The target is an acyl-CoA thioesterase from Alphaproteobacteria: MTQVPFIHSRHIKWGDTDAALIAYTVRFFDYCMEAIEDWFREVCETDWYVLNMDRKTGTPFVNVNMDFFAPLTPRHRLNTHVLIEKLGTASLSFCLKGMRSDDVQAFEARFTCCFVNNQKMTPLSIPDDIRQKIEGYIQSGGGV

The starting binder is a nanobody (VHH): EVQLVESGGGLVQAGGSLRLSCVASGINSNLNAAAWYRQPPGNERDWVATIIFSRTNEADSVKGRFTVSRDNAKNTLYLQMNSLEPEDTATYYCWDMERDIWGQGTLVTVSS

The two are predicted to dock like this:
Amino acid sequence: MTQVPFIHSRHIKWGDTDAALIAYTVRFFDYCMEAIEDWFREVCETDWYVLNMDRKTGTPFVNVNMDFFAPLTPRHRLNTHVLIEKLGTASLSFCLKGMRSDDVQAFEARFTCCFVNNQKMTPLSIPDDIRQKIEGYIQSGGGV
Amino acid sequence: EVQLVESGGGLVQAGGSLRLSCVASGINSNLNAAAWYRQPPGNERDWVATIIFSRTNEADSVKGRFTVSRDNAKNTLYLQMNSLEPEDTATYYCWDMERDIWGQGTLVTVSS
């Protein structure tokens, strides 16, 4: 049974840092995308490769907002809490809260994707099997 | 909250042209993924055209006659309709896919 809310945990690597010895801002996008991808695997029992290759389904991200509150360094593990802010007809909005291992919040982000037929780039309602899993996640406390 | 207002509908003779507008207003009202739908009298809503980022696609029934476009500076979605036919008569709706909201529609009537 998947923990709710889903938490993606990773170590902050030396290679993530810049000249100020803290994680370079662009890396925060990678951390968020890693968390969302693993959320799909654990909660929706699918991933972007399967969706695109086997189901002709794309999920382009159409908006990202991020607030930065504290630095990340290699002394930290990052625990990204993945919450669903909105489940639309063809859109899915995430609220991501990046928590340091010392209980300081490092960032908060909103990522919104839209479901499309990836051959035609036309709107696609979120498939019923995926929608049911997202609804179950929200009901279990994974919603904002 | 974001609101959508369509305009530009009206009565036009077959073979004519119209340009529909959908203006998005409100905080963070960018139309990153949007579509036009139409509802002919007594029928269900049908997909007409989609724009996601810079990529557009139009329904086969209107391809070559209708073109969707967007002016990001004005937060406005457009539908250029050329070579109009009586079967194009419908209420045309703008849909913000990202926010899952619809405009109120604008009526297009194509007379023979």
């Amino acid at each position: 049974m998947t923990q709710v809310p889903f938490i993606h945990s990773r170590h902050i690597k030396w290679g993530d840092t810049d000249a100020a010895l803290i994680a370079y801002t662009v890396r925060f996008f990678d951390y968020c995308m890693e968390a969302i991808e693993d959320w799909f695997r654990e909660v929706c029992e699918t991933d972007w490769y399967v969706l695109n290759m086997d189901r002709k389904t794309g999920t382009p991200f159409v908006n990202v907002n991020m607030d930065f509150f504290a630095p990340l360094t290699p002394r930290h593990r990052l625990n990204t809490h993945v919450l669903i802010e909105k489940l639309g007809t063809a859109s899915l909005s995430f609220c991501l809260k990046g928590m340091r291992s010392d209980d300081v919040q490092a960032f908060e982000a909103r990522f919104t994707c839209c479901f499309v037929n990836n051959q035609k780039m036309t709107p696609l309602s979120i498939p019923d099997d995926i929608r049911q899993k997202i609804e179950g996640y929200i009901q279990s406390g994974g919603g904002v | 909250e974001v609101q959508l207002v369509e305009s530009g509908g009206g009565l036009v003779q077959a073979g004519g042209s119209l340009r529909l507008s959908c203006v998005a207003s409100g905080i963070n009202s960018n139309l990153n993924a949007a579509a036009w739908y139409r509802q002919p009298p007594g029928n269900e809503r049908d997909w007409v055209a989609t724009i996601i980022f810079s990529r557009t696609n139009e329904a086969d029934s209107v391809k070559g006659r209708f073109t969707v476009s967007r002016d990001n500076a004005k937060n406005t979605l457009y539908l250029q309709m050329n070579s109009l036919e009586p079967e194009d008569t419908a209420t045309y709706y703008c849909w913000d896919m990202e926010r899952d909201i619809w405009g109120q529609g604008t009526l297009v009537t194509v007379s023979s």

The site combines target strand residues, including Val62, Ser91 and Cys114, with target loops around Gly88–Ala90 and Lys120–Pro123. The nanobody's CDR3 meets the first loop, its CDR2 and framework lie along the second, and CDR1 reaches target Val62.

All structures and outcomes here are computed, and none is measured. Numbering runs sequentially along each chain, without an antibody scheme, and residues belong to the binder unless marked as the target's. Each variant is compared with the baseline, the best design so far.

## Positions 53 and 100

Q: What does Phe53→Ala/Asp100→Trp do?

A: Predicted affinity decreases sharply. Ala53 gives up the phenyl ring's contact with target Val62. Trp100 rests against target Thr89 and Ala90, but lacks aspartate's hydrogen bonds to that threonine's backbone and side chain. Either mutation could be responsible.

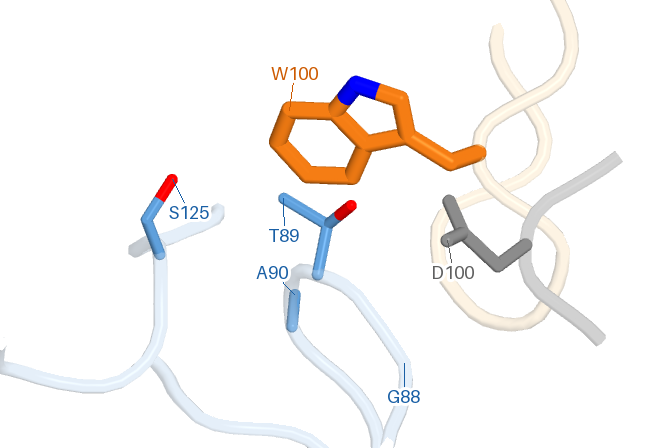
Asp100→Trp, with the old side chain gray, the new one orange, and target Gly88, Thr89, Ala90 and Ser125 blue. Only one of the repeated predictions is pictured each time, with dashes for its possible hydrogen bonds; the description keeps to bonds found in a majority of the models.

## Positions 57 and 100

Q: How does Asn57→His/Asp100→Glu fare?

A: The calculation disfavors it. His57 keeps the hydrogen bond to the backbone of target Lys120, and Glu100 bonds along target Thr89–Ser91. However, Trp95 loses its packing there and Met97 its backbone bond to target Ser91. The longer acid may displace its neighbors, though the pair leaves the cause open.

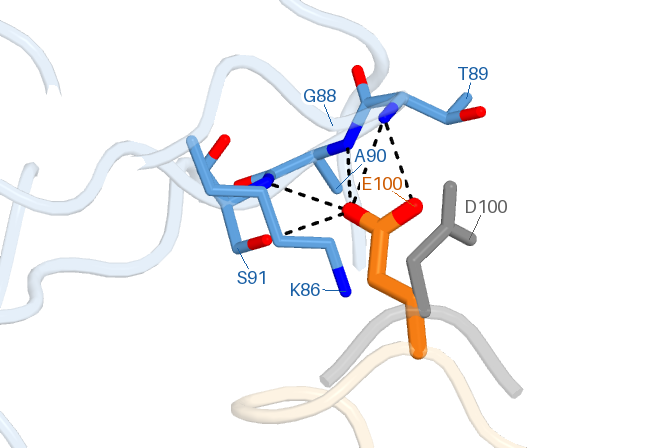
Asp100→Glu beside target Lys86 and Gly88–Ser91.

## Positions 98 and 100

Q: What about Glu98→Arg/Asp100→Ser?

A: This pair is predicted to weaken binding. Arg98 trades contact with target Thr112 for a hydrogen bond to target Asn63, while Ser100 retains only the bond to the backbone of target Thr89. Two negative charges disappear together, so their effects cannot be separated.

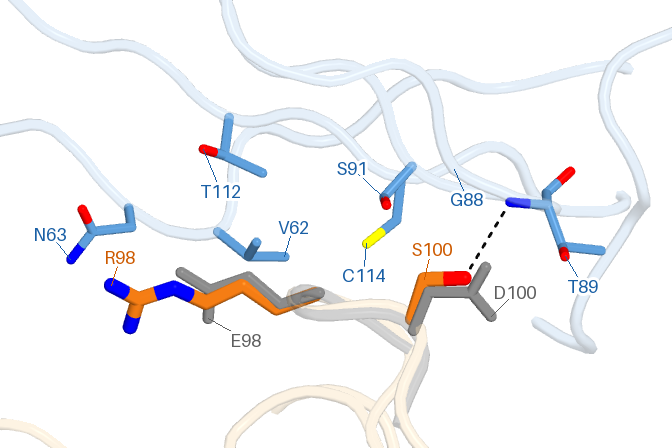
Glu98→Arg/Asp100→Ser near target Val62, Asn63, Thr89 and Thr112.

## Leucine at 100

Q: What happens with Asp100→Leu alone?

A: The variant is far less likely to bind, by the model. Leucine is roughly aspartate's shape, but its side chain cannot hydrogen-bond to target Thr89. That is a plausible cause, although the modelled complex is too uncertain to show new contacts.

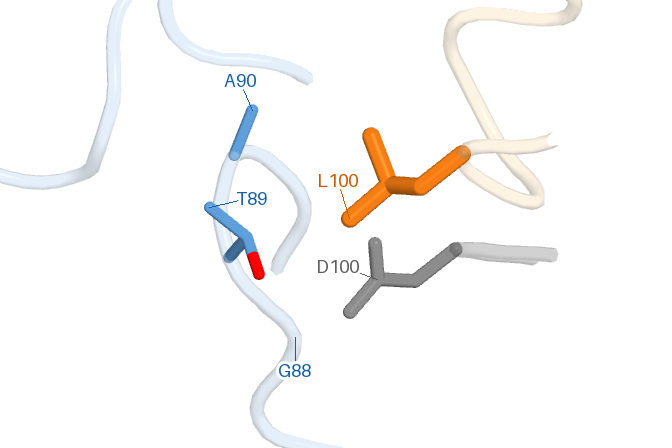
Asp100→Leu with target Gly88, Thr89 and Ala90.

## Threonine at 28

Q: Does Asn28→Thr in CDR1 matter?

A: Predicted affinity is essentially unchanged. Neither side chain makes lasting contact with the target, and the starting design remains the baseline.

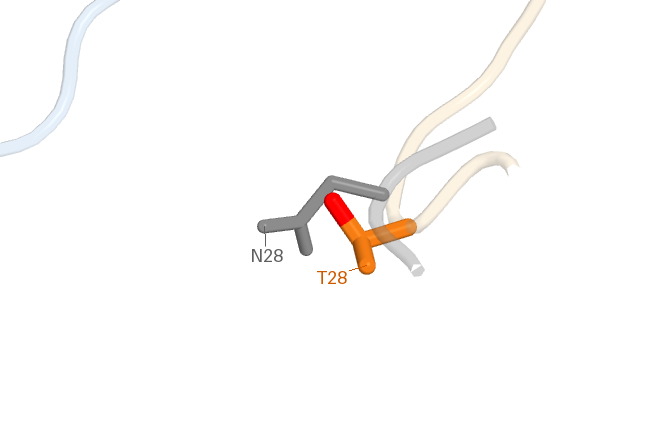
Asn28→Thr, with no target residue near enough to draw.

## Positions 30 and 97

Q: What comes of Asn30→Gly/Met97→Leu?

A: Predicted affinity increases, and both mutations enter the baseline. Position 30 stays off the target. Leu97 keeps methionine's backbone bond to target Ser91 and its packing against target Pro123, though contact with target Cys114 drops out in this model. Thr50 and Ile52 now engage target Met121. Branched leucine may seat the interface better, or glycine may relax CDR1, but neither is tested alone.

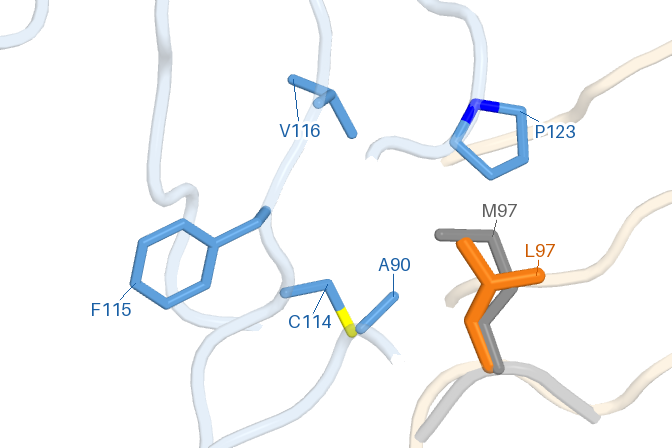
Met97→Leu among target Ala90, Cys114, Val116 and Pro123.

## Leucine at 33

Q: How does the model treat Ala33→Leu?

A: It is computed to be strongly unfavorable. Alanine only grazes target Val62 and Cys114, whereas leucine presses against both. Meanwhile Asn32 loses its hydrogen bond to the backbone of target Val62, and Thr50 lets go of target Met121. The added bulk seems to wedge the surfaces apart.

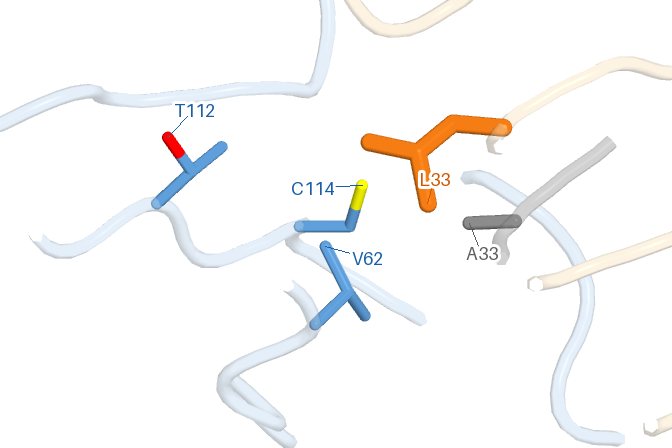
Ala33→Leu facing target Val62, Thr112 and Cys114.

## Proline at 99

Q: What is the effect of Arg99→Pro in CDR3?

A: Predicted affinity decreases. The backbone bond to target Lys86 survives, but neighboring Glu98 loses its contact with target Val62 and its backbone bond to target Ser91. Proline's ring probably restricts the shape this loop can take.

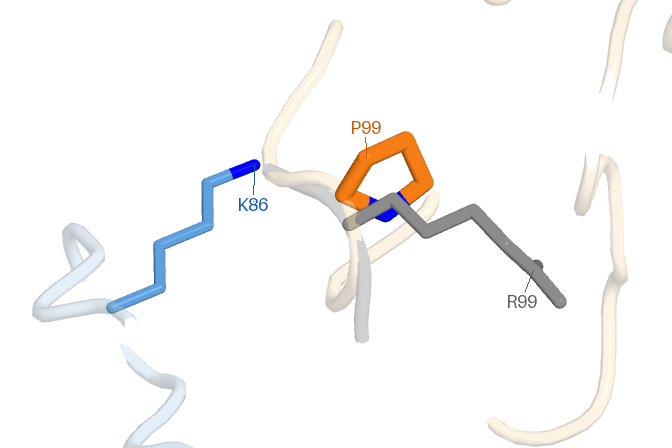
Arg99→Pro next to target Lys86.

## Leucine at 53

Q: Where does Phe53→Leu lead?

A: It is favored by the calculation and joins the baseline. Phenylalanine touches target Phe61 and Val62, while leucine touches only the valine. A smaller aliphatic group may fit this hydrophobic spot more easily, but the contacts alone do not explain the gain.

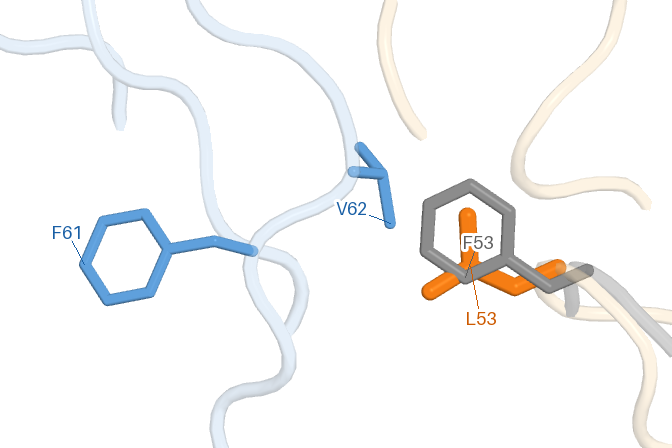
Phe53→Leu with target Phe61 and Val62.

## Alanine at 100

Q: What does Asp100→Ala change?

A: It is predicted to weaken binding greatly. Alanine merely brushes target Lys86, Gly88 and Ser91, and the hydrogen bonds to target Thr89 vanish. Since a small side chain also fares badly, crowding is unlikely to be the whole problem here.

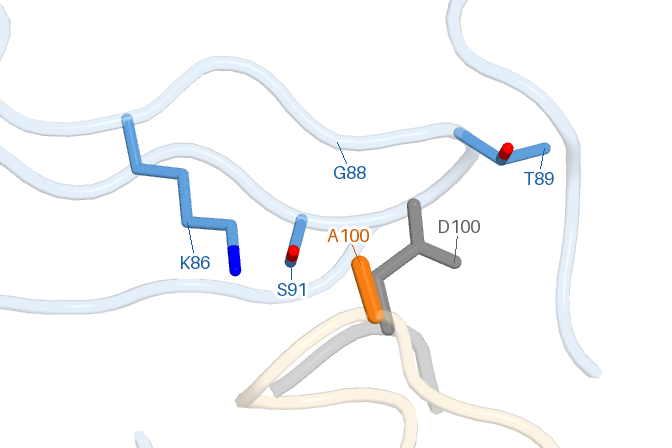
Asp100→Ala near target Lys86, Gly88, Thr89 and Ser91.

## Threonine at 100

Q: And Asp100→Thr?

A: By the model, this variant is less likely to bind. Threonine lies against target Thr89 without reproducing aspartate's hydrogen bonds. The penalty is milder than with alanine or leucine, suggesting that polarity helps but this target loop prefers a short carboxylate.

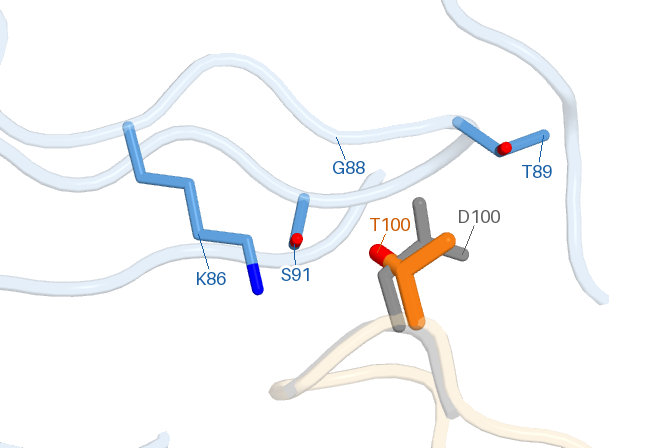
Asp100→Thr alongside target Lys86, Gly88, Thr89 and Ser91.

## Aspartate at 29

Q: How does Ser29→Asp compare?

A: The calculation rates it about level with the baseline, and it is not kept. Both residues hydrogen-bond to target Asn63. Glu98 gains a bond to the same residue, with no evident benefit.

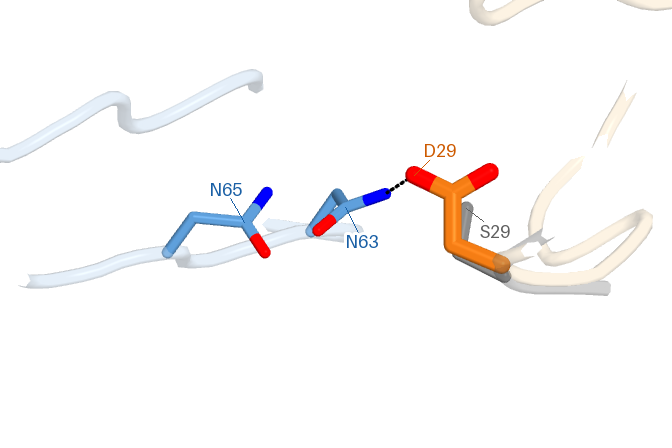
Ser29→Asp beside target Asn63 and Asn65.

## Asparagine at 33

Q: What follows from Ala33→Asn?

A: The calculation strongly disfavors it. Asparagine touches target Val62 as alanine does, but Asn32 loses both its packing and its hydrogen bond there. Polar and hydrophobic replacements thus disturb the same neighbor, which points to size as the problem.

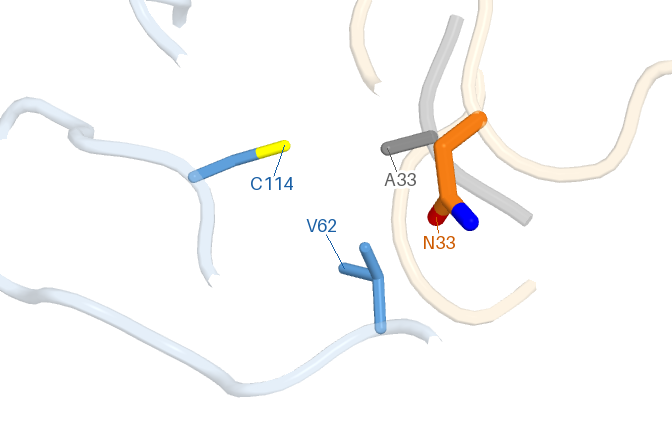
Asparagine replacing Ala33, with target Val62 and Cys114.

## Arginine at 54

Q: Does Ser54→Arg in CDR2 matter?

A: Predicted affinity stays about the same, so serine remains. Neither residue settles against the target, leaving the new charge without an obvious partner.

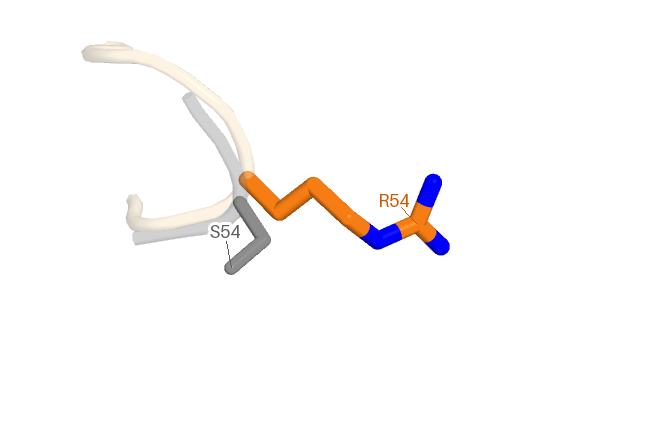
Ser54→Arg, with no target residue within drawing range.

## Glycine at 57

Q: What does Asn57→Gly do?

A: It is predicted to strengthen binding and is carried forward. Asparagine's hydrogen bond to the backbone of target Lys120 disappears, and glycine only skims target Lys120 and Met121. These contacts do not account for the improvement, though extra room or backbone freedom might.

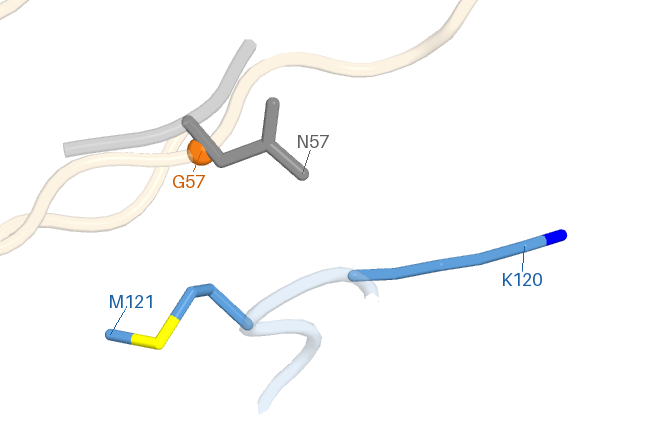
Asn57→Gly near target Lys120 and Met121.

## Positions 33 and 97

Q: How does Ala33→His/Leu97→Ile fare?

A: The pair is computed to be highly unfavorable. His33 touches target Val62, and Asn32 again loses its hold there. Ile97 packs against target Cys114 and Pro123, as leucine does in this baseline, but lacks the backbone bond to target Ser91. The pattern echoes earlier enlargements at 33, although either mutation may contribute.

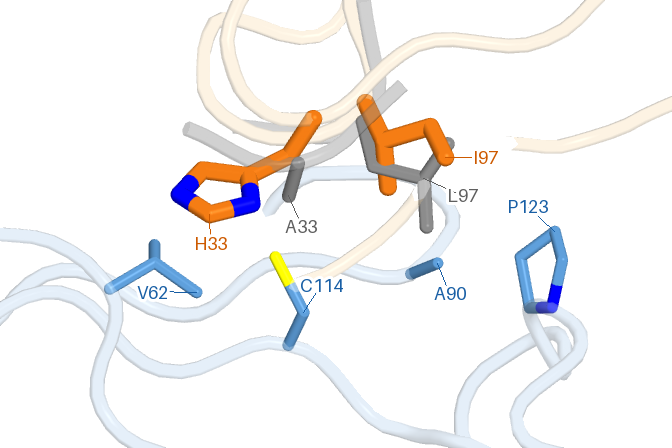
Ala33→His/Leu97→Ile among target Val62, Ala90, Cys114 and Pro123.

## What this target wants

The best design carries Asn30→Gly/Phe53→Leu/Asn57→Gly/Met97→Leu: EVQLVESGGGLVQAGGSLRLSCVASGINSGLNAAAWYRQPPGNERDWVATIILSRTGEADSVKGRFTVSRDNAKNTLYLQMNSLEPEDTATYYCWDLERDIWGQGTLVTVSS

By the model, it is far more likely to bind than the starting nanobody, and its interface is predicted with confidence.

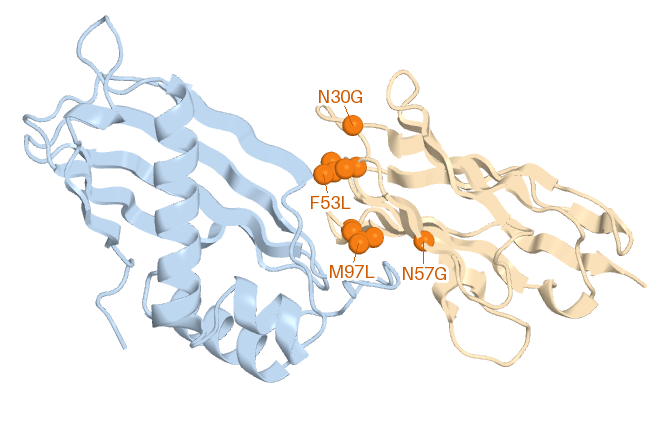
The whole final complex, with the target pale blue, the binder pale orange and side chains that differ from the start as orange spheres.

The predictions favor aspartate at 100, hydrogen-bonded to target Thr89, since every variant replacing it falls behind. They also favor a CDR3 whose backbone at 97–99 can bond to target Ser91 and Lys86. In CDR1, a small alanine at 33 appears to let Asn32 reach the backbone of target Val62.

Hydrophobic packing surrounds these polar anchors. Tyr37, Trp47, Trp95 and Leu97 gather around target Pro123, while Thr50, Ile52 and Arg55 cover target Met121. Leucine is preferred to phenylalanine at 53, against target Val62, and glycine to asparagine at 57. Gly30 and Leu97 are supported only as a pair, and the mutations tried at 28, 29 and 54 make little difference.

The predictions argue against enlarging Ala33, putting proline at 99 or replacing Asp100. At this site, they tend to favor keeping the backbone hydrogen bonds around target Val62, Thr89 and Ser91 over adding contacts at their expense.